A glycine, with no side chain to cover the helix it sits in, marks this site on the GxxExxY protein from Candidatus Falkowbacteria bacterium RIFOXYC2_FULL_36_12. The binder is a nanobody, numbered sequentially along its chain.

Target sequence: MGIVITKLQKTTKDYENMSVDKLIYKDLSYVLNGIVFQVFKYHGPGYREKTYCQSLGKLLKQNNISFEEQYKVPLTLYSEKLSNRYFDFIIDDKIVIEVKVGKRLYQKDFDQVTEYLKLSGYKLGLLVLFGSEKADIYRILNNI

Starting nanobody: EVQLVESGGGLVQAGGSLRLSCVASGIDISDQLVAWYRQPPGNERDWVATIFNKAALTADSVKGRFTVSRDNAKNTLYLQMNSLEPEDTATYYCWDFLNDIWGQGTLVTVSS

In silico complex, binder last:
């Protein structure tokens, strides 16, 4: 019934409290959360997006997770509502990942992922913020 | 001082089961990405499974036969291996990505 956005916390409590039936790609997406958090623990804050993405890619390979990096949006899907031609990862042809670095996410960041999910038919996006003190992950579900 | 110590390996007949343990010290395994790898004799290390909290991914070659779990109170990761095949013969390692720390390994031998 539309787009659902959920902020995921590092703690296991949020995962344990969610219904299994409501978690599309549950195990894959949660392991991806672990990968994101480990990248932040390794580097700490203050690096450029490229640095975090390189480490994410390395961890994806080490965990035998299939992915495409710097995914170019096909021209048949591109629209004026998308400011980005590229997304950082497509995981196992299932999950879109977009990485940002900064103090906060903006509505435009959510809008870009949301619009791409609607246009492509992908069901799940992870919008990742590597911030000054922590990494935040927002799960964006396309329930259309 | 971060250490990972595997145990539970041994000789088992095909079709049998083993449970491997990986005891961590110096880190809290409950918020770490931890993996099981295995190295068959004369071969490279192969990925077996990765766990973060209660969520796990498992290699296709062992899917449905191997299950990863952990006990946070004991700071221990487990690998339950069922329906073992001779091809599962290997030294099994646990690995913590953040610290790049491997255990010493535990040998599993599956006889036909």
């Amino acid at each position: 019934m539309g787009i659902v956005i959920t902020k995921l916390q590092k703690t296991t409590k949020d995962y344990e409290n969610m219904s299994v039936d409501k978690l599309i790609y549950k195990d894959l997406s949660y392991v991806l959360n672990g990968i994101v958090f480990q990248v932040f623990k390794y580097h700490g804050p203050g690096y450029r997006e490229k640095t975090y993405c390189q480490s994410l890619g390395k961890l994806l390979k080490q965990n035998n997770i299939s992915f495409e990096e710097q995914y170019k949006v096909p021209l048949t899907l591109y629209s004026e509502k998308l400011s980005n031609r590229y997304f950082d990862f497509i995981i196992d042809d299932k999950i879109v990942i977009e990485v940002k670095v900064g103090k906060r996410l903006y509505q435009k960041d959510f809008d870009q992922v949301t619009e791409y999910l609607k246009l492509s038919g992908y069901k799940l996006g992870l919008l990742v913020l590597f911030g000054s003190e922590k990494a935040d992950i927002y799960r964006i579900l396309n329930n259309i | 001082e971060v250490q990972l110590v595997e145990s539970g390996g041994g000789l088992v007949q095909a079709g049998g089961s083993l449970r491997l343990s990986c005891v961590a010290s110096g880190i809290d395994i409950s918020d770490q990405l931890v993996a099981w790898y295995r190295q068959p004799p004369g071969n490279e290390r192969d990925w077996v499974a990765t766990i973060f909290n209660k969520a796990a991914l498992t290699a296709d070659s062992v899917k449905g036969r191997f299950t990863v779990s952990r006990d946070n109170a004991k700071n221990t990761l487990y690998l339950q291996m069922n329906s073992l095949e001779p091809e599962d013969t290997a030294t099994y390692y646990c690995w913590d990505f953040l610290n790049d720390i491997w255990g010493q390994g535990t040998l599993v031998t599956v006889s036909s």

The glycine is the target's Gly34, on a mostly helical surface. All structures and binding changes here come from computation, not experiment.

Q: What happens on changing phenylalanine 52 to tyrosine in the binder's CDR2, where it rests against the target's Gly34 and Phe37?

A: The modelled interface improves, and this variant becomes the working design. Tyr52 keeps Gly34 but leaves Phe37, while the binder's Leu33 exchanges packing for a backbone hydrogen bond to the target's Gln38. The added hydroxyl may help by reseating the ring.

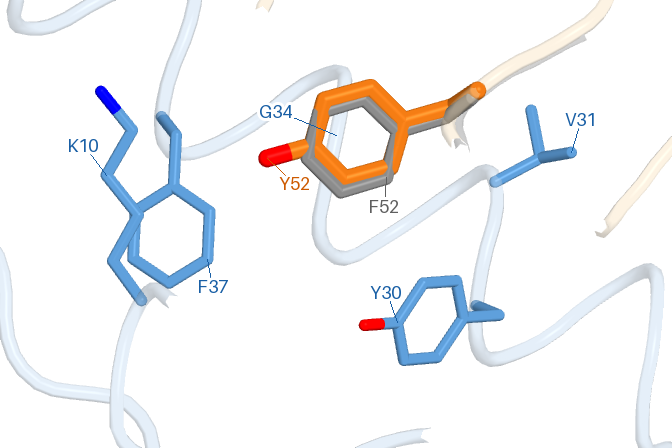
Phenylalanine 52 to tyrosine near Gly34 and Phe37, with the old side chain gray, the new one orange and target residues blue. Each close-up shows one of several predicted models, with close polar atoms joined by dashes; the description keeps to bonds found in a majority of the models.

Q: Next door, the binder's Asn53 only grazes the target's Thr12. What about asparagine 53 to leucine?

A: Again the modelled interface improves, and the mutation is kept. Leu53 lies against the target's Tyr30, whose ring plausibly suits a hydrocarbon better than an amide.

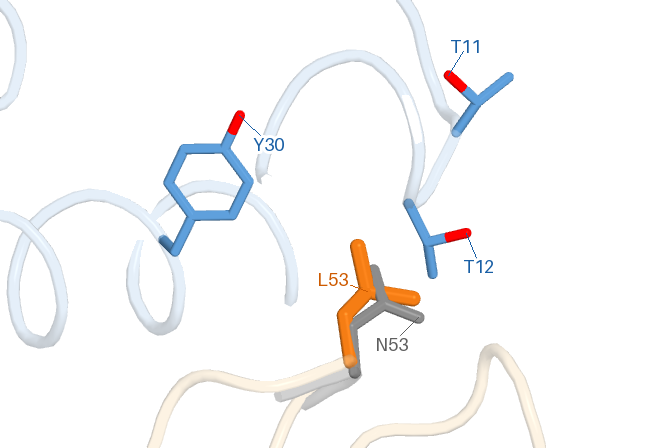
Asparagine 53 to leucine beside the target's Thr12 and Tyr30.

Q: How does leucine 53 to tyrosine fare alongside aspartate 100 to glutamate in CDR3? The leucine touches the target's Tyr30, and the aspartate has no lasting contact.

A: The pair improves the modelled interface and joins the working design. Tyr53 hydrogen-bonds to the target's Thr12 and packs against it and Tyr15, which Tyr52 now also reaches. Glu100 just brushes the target's Tyr42. The tyrosine seems the likelier contributor, but neither mutation is tested alone.

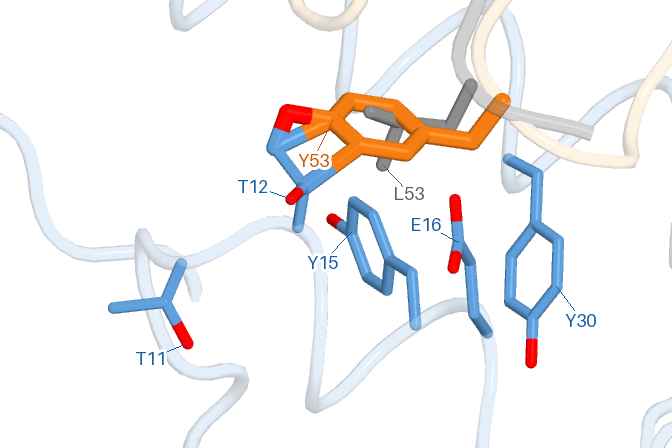
Leucine 53 to tyrosine among the target's Thr12, Tyr15 and Tyr30.

Q: In CDR3, Phe97 contacts the target's Gln38, Leu59, Gln62 and Asn63, and Leu98 its Gln38, Lys41 and Tyr42. What follows from phenylalanine 97 to serine with leucine 98 to tyrosine?

A: The modelled interface deteriorates. Tyr98 keeps the leucine's partners, but Ser97 offers only a hydrogen bond to Gln38, and the binder's Asp31 loses Lys41. Removing the ring's packing may be the cost, though the mutations cannot be separated.

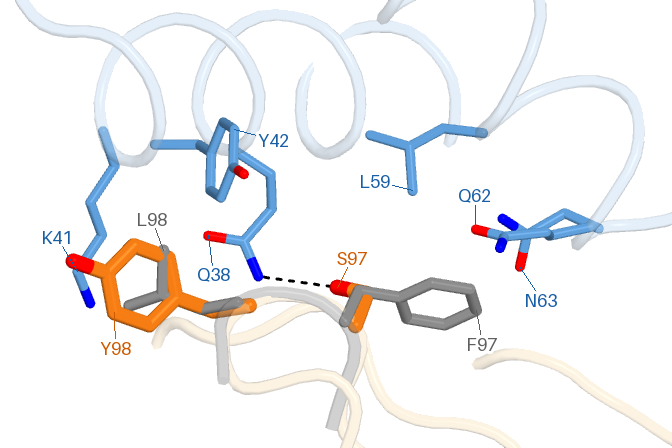
Phenylalanine 97 to serine and leucine 98 to tyrosine, with the target's Gln38, Lys41, Tyr42 and Leu59.

Q: Leu33 in CDR1 leans on the target's Ile35. What does leucine 33 to phenylalanine do?

A: The modelled interface deteriorates sharply, and no reliable pose emerges. The ring may be too bulky this close to the helix.

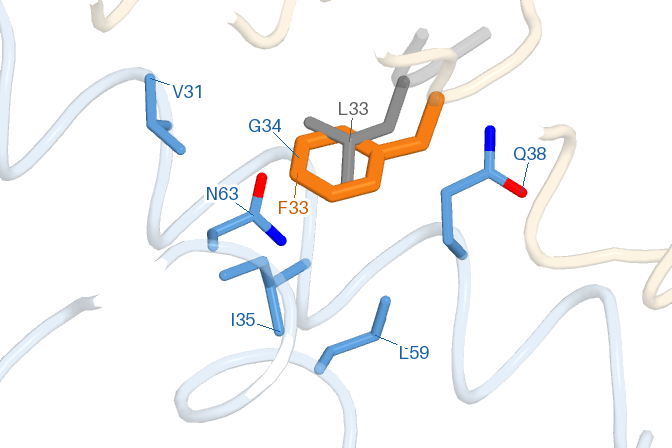
Leucine 33 to phenylalanine near the target's Gly34, Ile35 and Gln38.

Q: And alanine 55 to proline with glutamate 100 to tyrosine? CDR2's Ala55 touches the target's Tyr30, while Glu100 skims its Tyr42.

A: A large deterioration of the modelled interface follows. Pro55 meets the target's Lys26, Asp27 and Tyr30, and Tyr100 settles on Tyr42, so contacts do not explain it. Proline might strain the loop, but either mutation could be responsible.

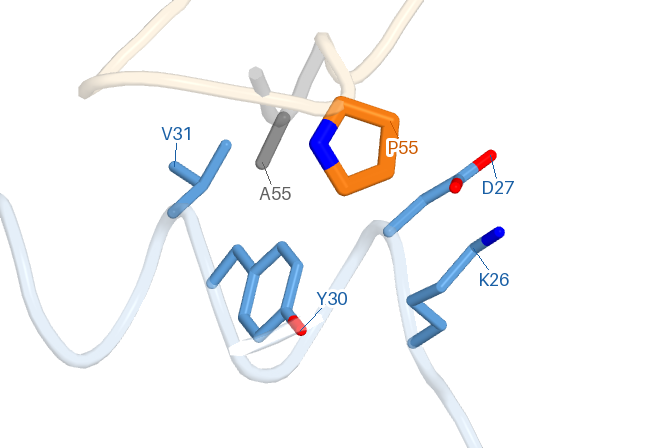
Alanine 55 to proline beside the target's Lys26, Asp27 and Tyr30.

Q: The binder's Tyr52 covers the target's Tyr15 and Gly34. What comes of tyrosine 52 to lysine?

A: The modelled interface deteriorates badly, with no dependable placement of the binder. A flexible, charged chain is probably a poor substitute for a flat ring over glycine.

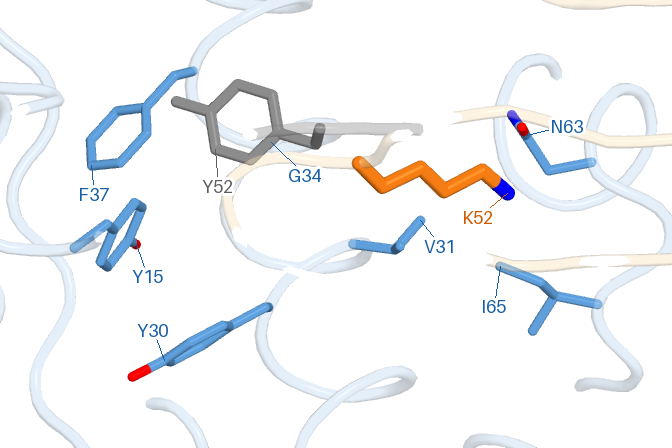
Tyrosine 52 to lysine, overlaid on the earlier design's pose, near the target's Tyr15 and Gly34.

Q: Thr50 in CDR2 packs against and hydrogen-bonds to the target's Asn63, while Trp95 in CDR3 has no steady partner. What about threonine 50 to glutamine with tryptophan 95 to threonine?

A: Together they make the modelled interface deteriorate severely, leaving the pose uncertain. Glutamine may be too long, or the tryptophan may support the binder's own structure.

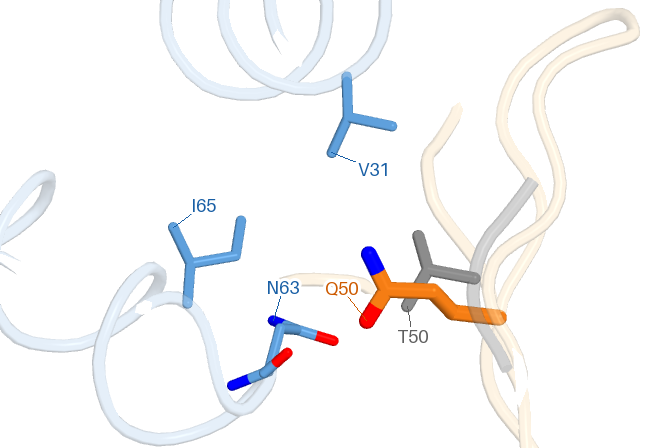
Threonine 50 to glutamine near the target's Val31, Asn63 and Ile65.

Q: What if the same neighbour of the target's Asn63 changes alone, threonine 50 to isoleucine?

A: The modelled interface deteriorates steeply. Ile50 packs against the target's Val31 and Asn63 but has no hydroxyl to bond with. Although the binder's Trp47 gains a hydrogen bond to Asn63, position 50 seems to need a small polar side chain.

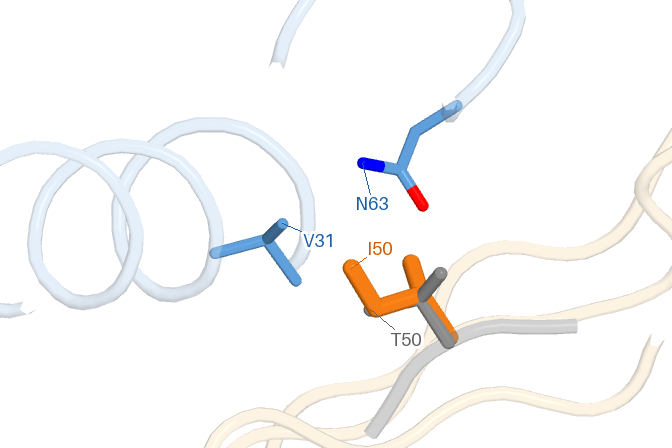
Threonine 50 to isoleucine beside the target's Val31 and Asn63.

Q: How does leucine 98 to threonine fare, given the leucine's contacts with the target's Gln38, Lys41 and Tyr42?

A: The modelled interface is about unchanged, and the working design keeps leucine. Thr98 hydrogen-bonds to Gln38 and still touches Lys41. The binder's Asp31 loses its bonds to that lysine while its Gln32 gains one, so gains and losses may cancel.

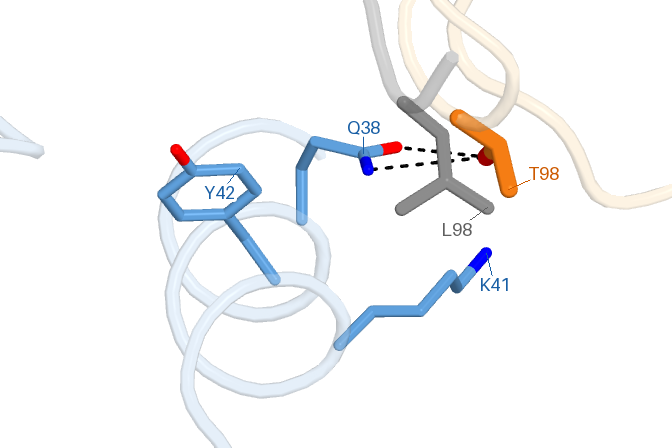
Leucine 98 to threonine with the target's Gln38, Lys41 and Tyr42.

Q: Leu57 in CDR2 nestles among the target's Asp27, Leu28, Val31 and Ile65. What is the effect of leucine 57 to phenylalanine?

A: Here the modelled interface deteriorates greatly. Phe57 retains all but Asp27, so the contacts explain little. A rigid ring may fit this largely hydrophobic patch poorly.

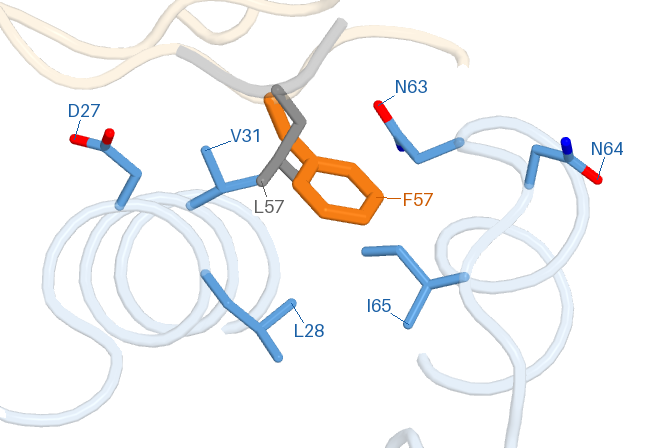
Leucine 57 to phenylalanine among the target's Asp27, Leu28, Val31 and Ile65.

Q: What about alanine 55 to tyrosine, where the alanine touches only the target's Tyr30?

A: The modelled interface holds level, so alanine stays. Tyr55 hydrogen-bonds to the backbone of the target's Tyr15 and packs against Tyr15, Lys26, Asp27 and Tyr30. There is apparently room here, but extra contact brings no clear reward.

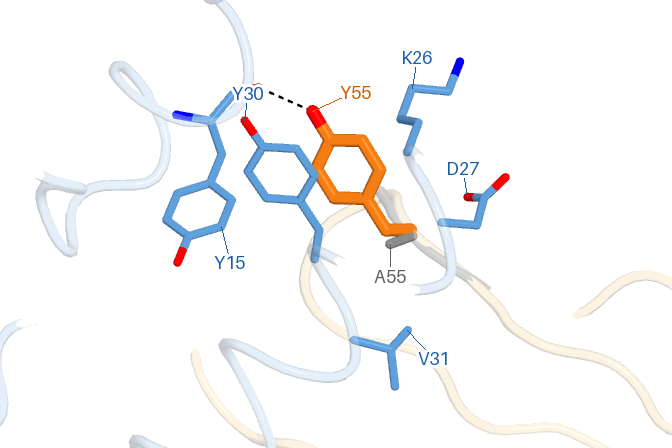
Alanine 55 to tyrosine near the target's Tyr15, Lys26, Asp27 and Tyr30.

Q: What does tyrosine 52 to serine do at the position facing the target's Tyr15 and Gly34?

A: The modelled interface deteriorates heavily. Ser52 leaves both, instead touching the target's Val31 and hydrogen-bonding to the backbone of its Tyr30. Taken with the lysine result, this suggests that the ring matters and a hydroxyl alone is insufficient.

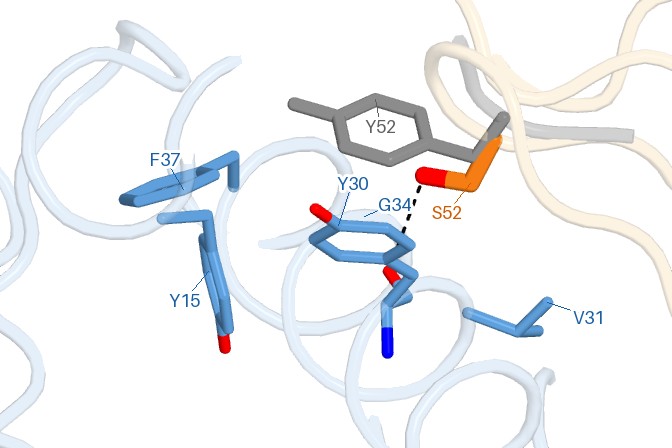
Tyrosine 52 to serine near the target's Tyr15, Tyr30, Val31 and Gly34.

Q: Phe97 spans the target's Gln38, Leu59, Gln62 and Asn63. How does phenylalanine 97 to leucine compare?

A: This variant's modelled interface deteriorates drastically. Leu97 reaches only Leu59. As the serine variant hinted, a broad ring seems necessary to bridge these residues.

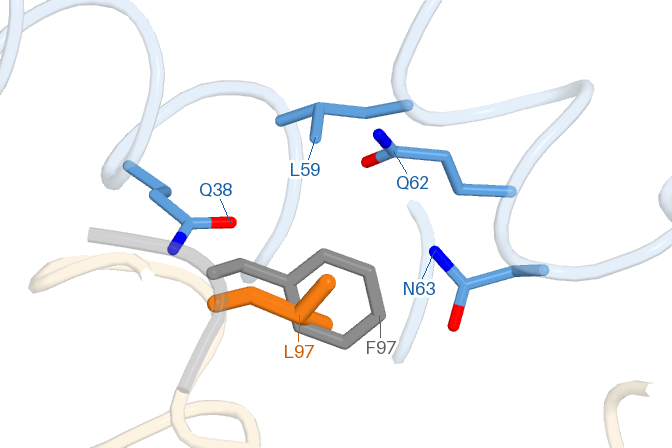
Phenylalanine 97 to leucine with the target's Gln38, Leu59, Gln62 and Asn63.

Q: And leucine 57 to isoleucine, against the target's Asp27, Leu28, Val31 and Ile65?

A: Little changes in the modelled interface, and leucine remains. Ile57 gives up Leu28 but holds the rest. Since phenylalanine fares so differently, the patch probably prefers an aliphatic side chain of this size.

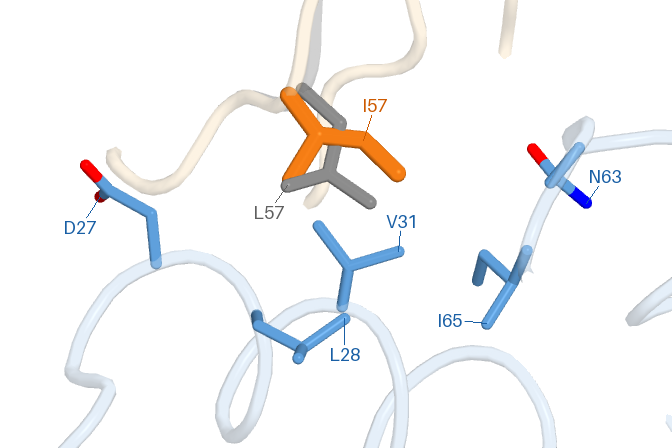
Leucine 57 to isoleucine among the target's Asp27, Leu28, Val31 and Ile65.

The best design overall carries phenylalanine 52 to tyrosine, asparagine 53 to tyrosine and aspartate 100 to glutamate. Its modelled interface is confidently predicted and greatly improved over the start.

Final nanobody: EVQLVESGGGLVQAGGSLRLSCVASGIDISDQLVAWYRQPPGNERDWVATIYYKAALTADSVKGRFTVSRDNAKNTLYLQMNSLEPEDTATYYCWDFLNEIWGQGTLVTVSS

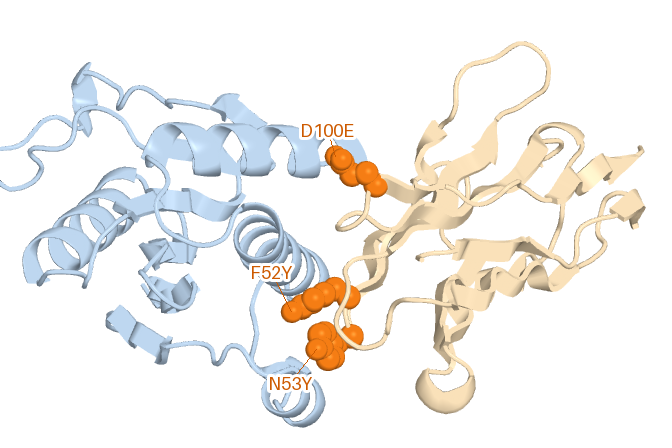
The final complex, with the target pale blue, the binder pale orange and side chains that differ from the start as orange spheres.

Q: What does this target want from a binder?

A: The predictions favor aromatic rings at binder position 52, over the target's Gly34 and Tyr15, and at 97, between its Gln38 and Leu59. They favor tyrosine at 53 beside Thr12, though it arrives with Glu100. Elsewhere they prefer modest side chains: leucine at 33 against Ile35, threonine at 50 bonding to Asn63, and leucine or isoleucine at 57 against Val31 and Ile65.

Position 55 accepts alanine or tyrosine, and 98 leucine or threonine. The framework's Tyr37 and Trp47 contact the target's Gln62 to Asn64 but are never varied.

The predictions argue against removing the rings at 52 or 97, adding phenylalanine at 33 or 57, or placing isoleucine at 50. Proline at 55 and glutamine at 50 are suspect, though each appears only alongside another mutation.